The binder, an antibody Fv, covered a largely β-strand face of the sulfur carrier protein ThiS, along with adjoining loops and the edge of a helix. The structures here were all predicted, and each binding verdict was computed from them rather than measured.

Target sequence: MESQPEHTVWVNGTATSSGPGMSVAELVREMSDRQTGIAVAVNQSVLTRDEWAATILTAGDRVEIVGAVQGG

Starting design, numbered sequentially along each chain: VH: EVHLVESGGALVKPGGSLKLSCAASGFTISDYEMSWVRQTPDKRLEWVATINGVLGATYYPDSVKGQFTISRDNAKNTLYLQMSSLKSEDTAMYYCSIIDEPGIAYWGQGTSVTVSS VL: DVLMTQTPLSLPVSLGDQASISCKSSQSRPSPRTIILVEWYLQKPGQSPKLLVYKTSDRASGVPDRFSGSGSGTDFTLKISRVEAEDLGTYYCFQMTNGRLAFGGGTKLEIK

Computed backbone of the complex, before any changes:
Amino acid sequence: MESQPEHTVWVNGTATSSGPGMSVAELVREMSDRQTGIAVAVNQSVLTRDEWAATILTAGDRVEIVGAVQGG
Amino acid sequence: EVHLVESGGALVKPGGSLKLSCAASGFTISDYEMSWVRQTPDKRLEWVATINGVLGATYYPDSVKGQFTISRDNAKNTLYLQMSSLKSEDTAMYYCSIIDEPGIAYWGQGTSVTVSS
Amino acid sequence: DVLMTQTPLSLPVSLGDQASISCKSSQSRPSPRTIILVEWYLQKPGQSPKLLVYKTSDRASGVPDRFSGSGSGTDFTLKISRVEAEDLGTYYCFQMTNGRLAFGGGTKLEIK
Repeated sequence: MESQPEHTVWVNGTATSSGPGMSVAELVREMSDRQTGIAVAVNQSVLTRDEWAATILTAGDRVEIVGAVQGG
Repeated sequence: EVHLVESGGALVKPGGSLKLSCAASGFTISDYEMSWVRQTPDKRLEWVATINGVLGATYYPDSVKGQFTISRDNAKNTLYLQMSSLKSEDTAMYYCSIIDEPGIAYWGQGTSVTVSS
Repeated sequence: DVLMTQTPLSLPVSLGDQASISCKSSQSRPSPRTIILVEWYLQKPGQSPKLLVYKTSDRASGVPDRFSGSGSGTDFTLKISRVEAEDLGTYYCFQMTNGRLAFGGGTKLEIK
């Protein structure tokens, strides 16, 4: 398979680069120090915790993360 | 067709309260981030509140924190701005807006708020 | 909060001139993945602002190719290659980060 280019996704309205095959779970780990008290939606669909690892980001995805966004 | 209609602007005395409404049609408001933006008499644009799309988180600049509250009624497809402890510097045209790629995709016509003794 | 410093505040031109407007963001890159993008709006008298450029350099639908946006990092520019009468009004740059919005102070493009 040919390599895929990096994508731009929108995290709470912020343009964010994502690597090929990056999951929502990976994005949350990079954006947040905590893994509890976090809600996530992609393209207006709220994700359960079980869906984070299985949901792969694609270019133009709109991601909402509430609870913590940045290593804080 | 997307349409935003603001209402509720009035002349109020300092210290007063006012609730603005933004009736939306042609889209579902909980699908998008929505904001209130005001334009002061000197034509500066100032952000005053945002409500996150489906998750509903709210954000405010420090200048209005604790003074303004953004909310919505998804069943009525209507966005609100509750304003309290109004001051003369809150005099402005208040717009509701839809945030989408690209940026602020739609603006309402605005509703005028004047705070004067 | 992010500050957007827009210059000049007033830009008198003759029709057919090139115009250039600068916008600088106070935001540093808070994460290696964060991309600072700027939008540009034009507001004509009596109207709401209208989107011209998004993602720093992409023209909105119906916007003529004489408008071009550029920039990277924290420094951004809007250029108008040949000003026409319909271009007159006040231009605002804009940035959104984590649900927070910031506007430049505006540049009034007007006839000399």

The first design made light N98L in CDR-L3, where the asparagine hydrogen-bonded to target N12 and T14. Against the running best, still the starting design, it likely tied on binding. Leucine kept only a backbone bond to T14, suggesting that the other bonds added little. It was not kept.

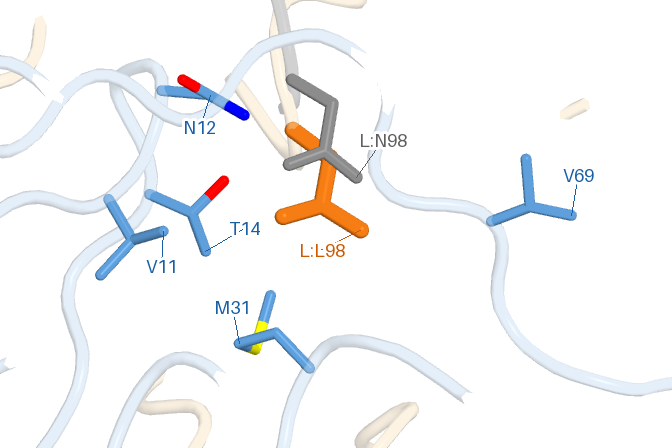
Light N98L near target N12 and T14, with the old side chain gray, the new one orange and target residues blue. Here and below, any dashes link polar atoms that lie close in one sampled model; the description keeps to bonds found in a majority of the models.

Next came heavy E101N in CDR-H3. The glutamate lay against target W10 and formed a salt bridge with R62. Binding rose, per the model, and this became the running best. Asparagine stayed on W10 but let go of R62. Burying a charge costs hydration, so a neutral residue may have suited the tryptophan better, even without the salt bridge.

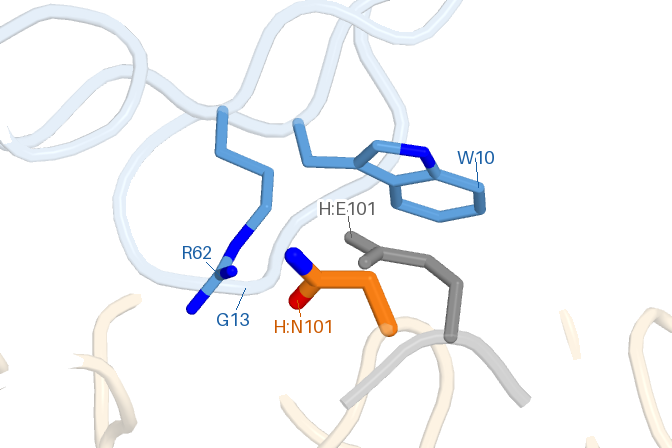
Heavy E101N with target W10, G13 and R62.

Heavy Y59R, light R33Y and light K55V went in together. Heavy Y59 grazed target N12, and light K55 rested on W10. Light R33 contacted target T16, S17 and M22, hydrogen-bonded to S17 and paired with E30. Introducing the trio greatly decreased predicted affinity. Light V55 still reached W10 and heavy R59 made only glancing contacts, while light Y33 lost the salt bridge and kept just a backbone bond to S17 and packing on E30. Losing arginine's reach and charge was a plausible cause, though it was not isolated.

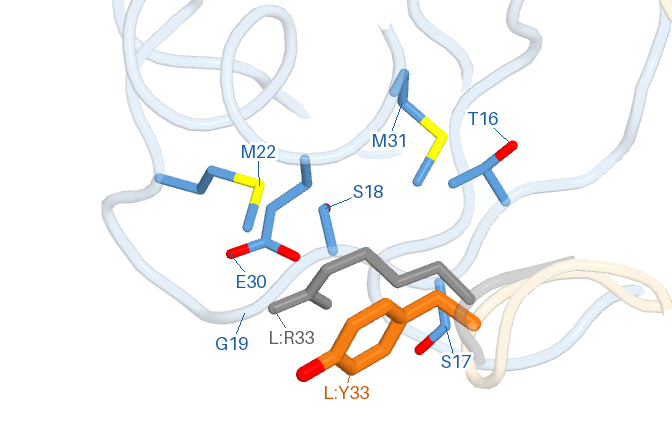
Light R33Y among target T16, S17, M22 and E30.

Light G99N then replaced a CDR-L3 glycine whose backbone bonded to that of target N12. The computed outcome was no real change, and it was set aside. Asparagine kept the bond and added packing on N12, perhaps offset by heavy L55 losing its bond to target E64 and light R33 its packing on S17.

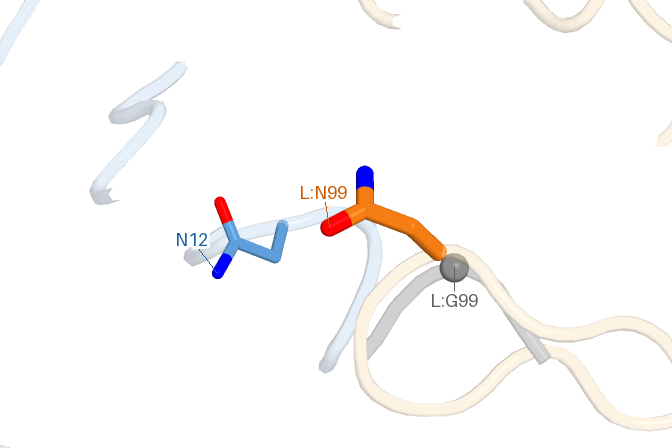
Light G99N beside target N12.

Another design combined heavy Y32Q, V54G and L55R. Heavy Y32 leaned on target R62, V54 touched Q44 and V46, and L55 covered A39, V40, A41, V46, E64 and V66. Once these were made, the modelled interaction was severely undermined. No reliable bound arrangement emerged, so there were no new contacts to read. Removing valine's side chain and putting a charge on that mostly nonpolar patch could both have hurt.

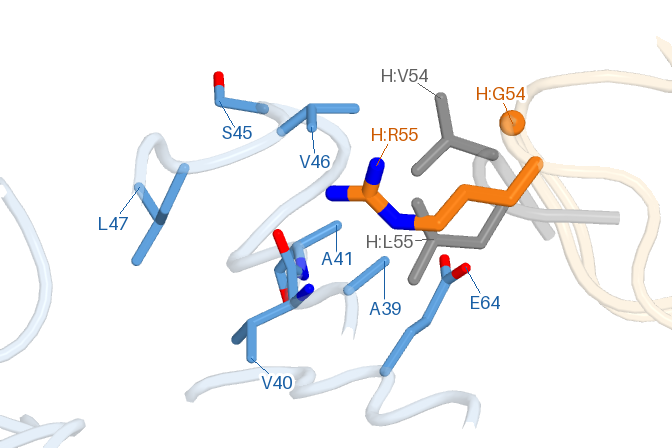
Heavy L55R and V54G laid onto the earlier design's pose, near target A39, A41, V46 and E64.

Heavy E33N and N101E were tried with light I35V. Heavy E33 only brushed target N12 and G13, heavy N101 lay on W10, and light I35 sat against A15 and S17, backbone-bonded to A15. The combination appeared to impair predicted binding badly, and the complex could not be placed with confidence. It undid the earlier gain at heavy 101 and trimmed light 35, but their shares of the loss were unclear.

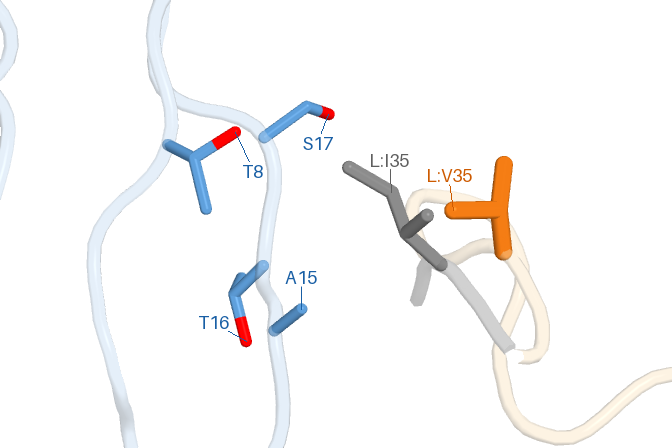
Light I35V laid onto the earlier design's pose, near target A15 and S17.

Light I35T changed that same CDR-L1 isoleucine, over target A15 and S17, on its own. Against the running best, it likely lost by a wide margin. Threonine preserved the backbone bond but neither packing contact, and light R33's packing on S17 and light N98's side-chain bond to T14 also went. This spot seemed to need isoleucine's full nonpolar bulk, which valine also lacked.

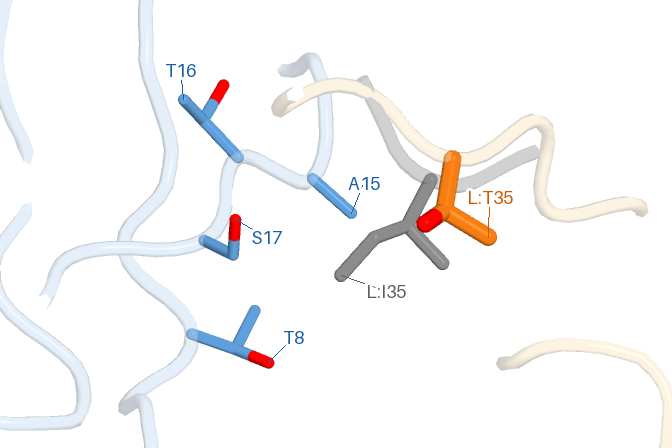
Light I35T with target T8, A15, T16 and S17.

Heavy D31R, Y32F and V54D followed. Heavy D31 touched target Q44 and bonded through its backbone to R62, Y32 touched R62, and V54 lay on Q44 and V46 with a backbone bond to E64. Binding dropped steeply in the model, which found no dependable placement. Like charges were a possible reason, since the substitutions put arginine near target R62 and aspartate near E64.

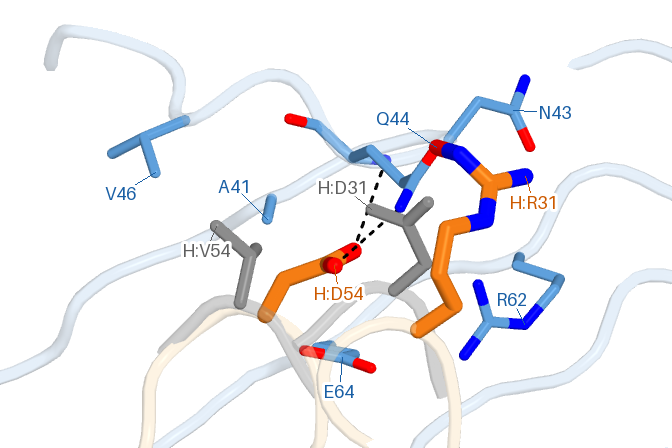
Heavy V54D and D31R near target Q44, V46, R62 and E64.

Heavy D31N removed the charge from that CDR-H1 aspartate beside target Q44 and R62. Introducing it left predicted affinity about unchanged, and it was not kept. Asparagine still touched Q44 but lost the bond to R62, so neither that bond nor the charge looked essential.

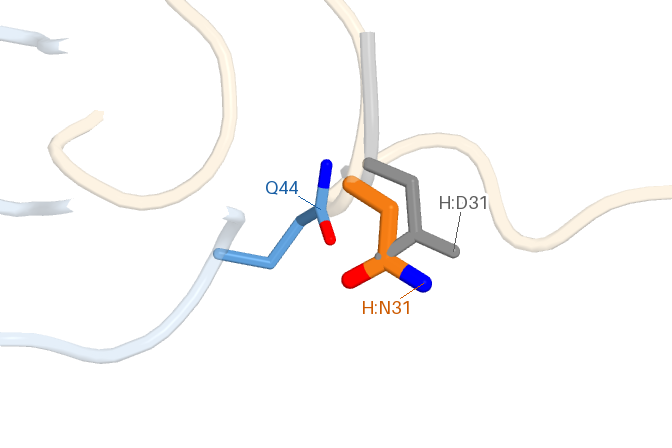
Heavy D31N beside target Q44.

The next design made heavy Y32W, heavy P102W and light L37I. Heavy Y32 contacted target R62, heavy P102 contacted W10, and light L37 contacted both W10 and A15. The predicted outcome was a large decline. Heavy W32 stayed on R62, but heavy W102 found no stable contact, light I37 held only A15, and light K55 slipped off W10. Heavy N101 gained a backbone bond to W10, yet the dismantled packing around that ring probably mattered more.

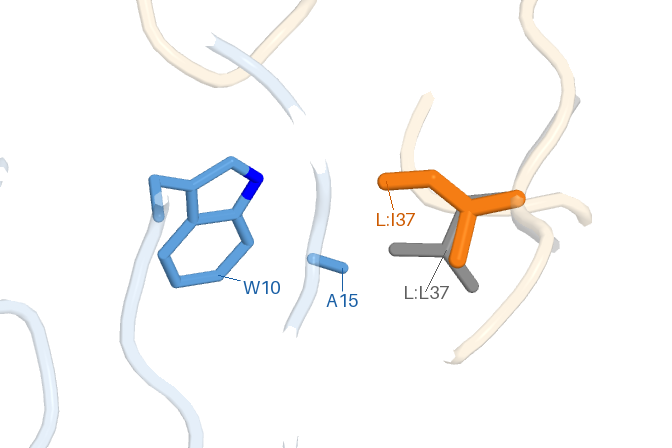
Light L37I with target W10 and A15.

Light G99H returned to the glycine backbone-bonded to target N12. Once it was made, the modelled interaction was weakened. Histidine kept that bond, packed on N12 and added hydrogen bonds to N12 and E64. However, heavy E33 now sat near the like-charged target E64, while heavy Y32, V54 and L55 each lost contact with part of the target. The ring may have disturbed the heavy chain's seating more than its bonds were worth.

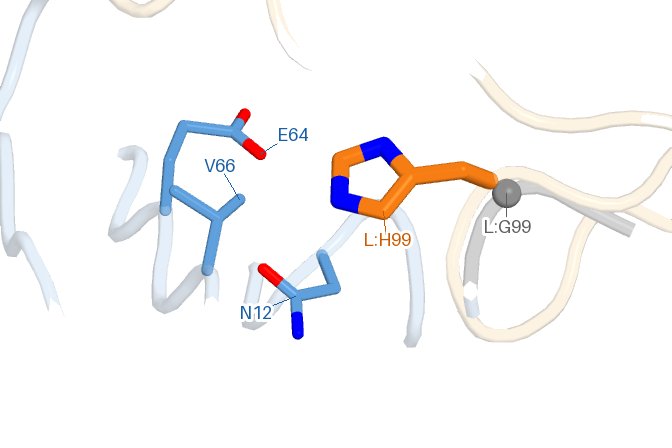
Light G99H with target N12, E64 and V66.

Heavy N52Q and G53S, in CDR-H2, were combined with light M96N. Heavy N52 rested on target E64, heavy G53 hardly reached it, and light M96 lay on G13. The set appeared to improve predicted binding and became the running best. Heavy Q52 kept E64 and hydrogen-bonded to N12, while S53 bonded to Q44 and, through its backbone, to E64. Heavy V54 shifted from target V46 toward A41 and E64, heavy Y32 left R62, and light N96 made only faint contact. The new neutral hydrogen bonds plausibly suited this polar area, though no substitution could be credited alone.

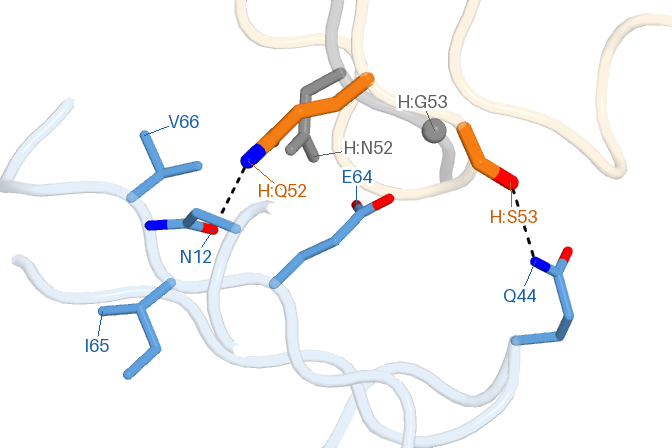
Heavy N52Q and G53S with target N12, Q44 and E64.

Heavy V54R replaced the valine now nestled against target A41, Q44 and E64. Against the new running best, it likely lost on binding. Arginine touched A41, Q44 and V46 and bonded to the Q44 backbone, but gave up packing on E64 and formed no salt bridge with it. A compact nonpolar residue probably fitted better, consistent with the earlier designs carrying glycine or aspartate here.

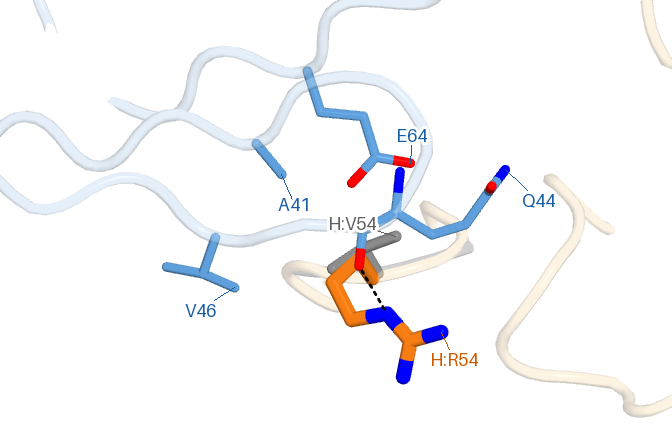
Heavy V54R with target A41, Q44, V46 and E64.

Light N98L was tried again, with the asparagine now packing on target N12 as well as bonding to N12 and T14. Binding held steady, per the model, and it was again left out. Leucine gave up N12, kept the backbone bond to T14 and packed on V11, T14 and M31, apparently an even trade of polar for nonpolar contact.

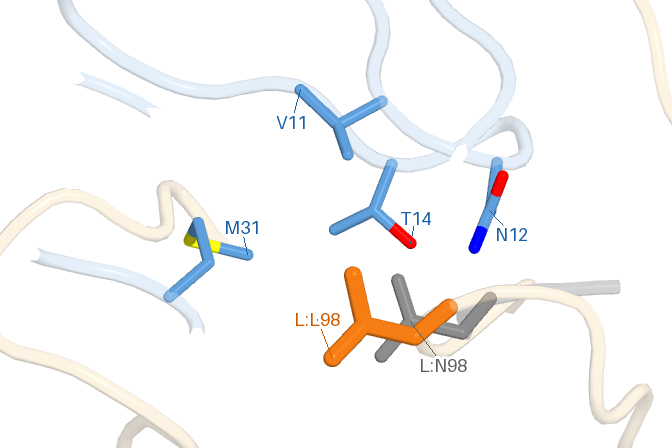
Light N98L with target V11, N12, T14 and M31.

Light G99N was also revisited, the glycine still backbone-bonded to target N12. Introducing it this time increased predicted affinity, and it was kept. Asparagine again retained the bond and packed on N12, while light N98 lost its own packing there. The heavy L55 and light R33 contacts that had slipped before survived, so the remodelled surroundings may have accommodated it better, though the contacts did not fully explain the difference.

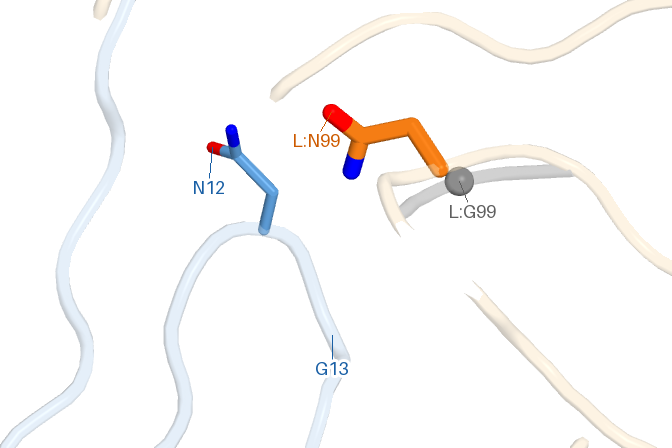
Light G99N with target N12 and G13.

That design was the overall best. It carried heavy N52Q, G53S and E101N with light M96N and G99N, and was predicted to bind far better than the start, with a confidently modelled interface.

Final design: VH: EVHLVESGGALVKPGGSLKLSCAASGFTISDYEMSWVRQTPDKRLEWVATIQSVLGATYYPDSVKGQFTISRDNAKNTLYLQMSSLKSEDTAMYYCSIIDNPGIAYWGQGTSVTVSS VL: DVLMTQTPLSLPVSLGDQASISCKSSQSRPSPRTIILVEWYLQKPGQSPKLLVYKTSDRASGVPDRFSGSGSGTDFTLKISRVEAEDLGTYYCFQNTNNRLAFGGGTKLEIK

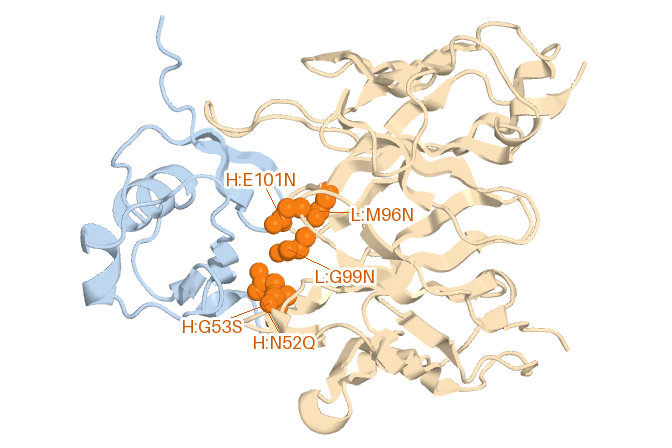
The whole final complex, target pale blue and binder pale orange, with side chains that differ from the start as orange spheres.

For this target, the predictions favored snug nonpolar packing bordered by neutral hydrogen bonding. The clearest single-substitution evidence supported isoleucine at light 35 over target A15 and S17, valine at heavy 54 by A41 and Q44, and asparagine rather than glutamate at heavy 101 on W10. Combined substitutions suggested, less firmly, keeping heavy L55 on the patch from target A39 to A41 plus V46 and V66, heavy P102 and light L37 around W10, and light R33 paired with E30.

Around target N12, Q44 and E64, the predictions favored heavy Q52 and S53, tested only together with light N96, and favored light N99 once those were present. Light 98 tolerated leucine and heavy 31 tolerated asparagine. They disfavored shrinking light 35, charging heavy 54 or 55, and placing bulky rings at light 99 or heavy 102, and they did not reward an extra hydrogen bond that came at the expense of neighboring packing.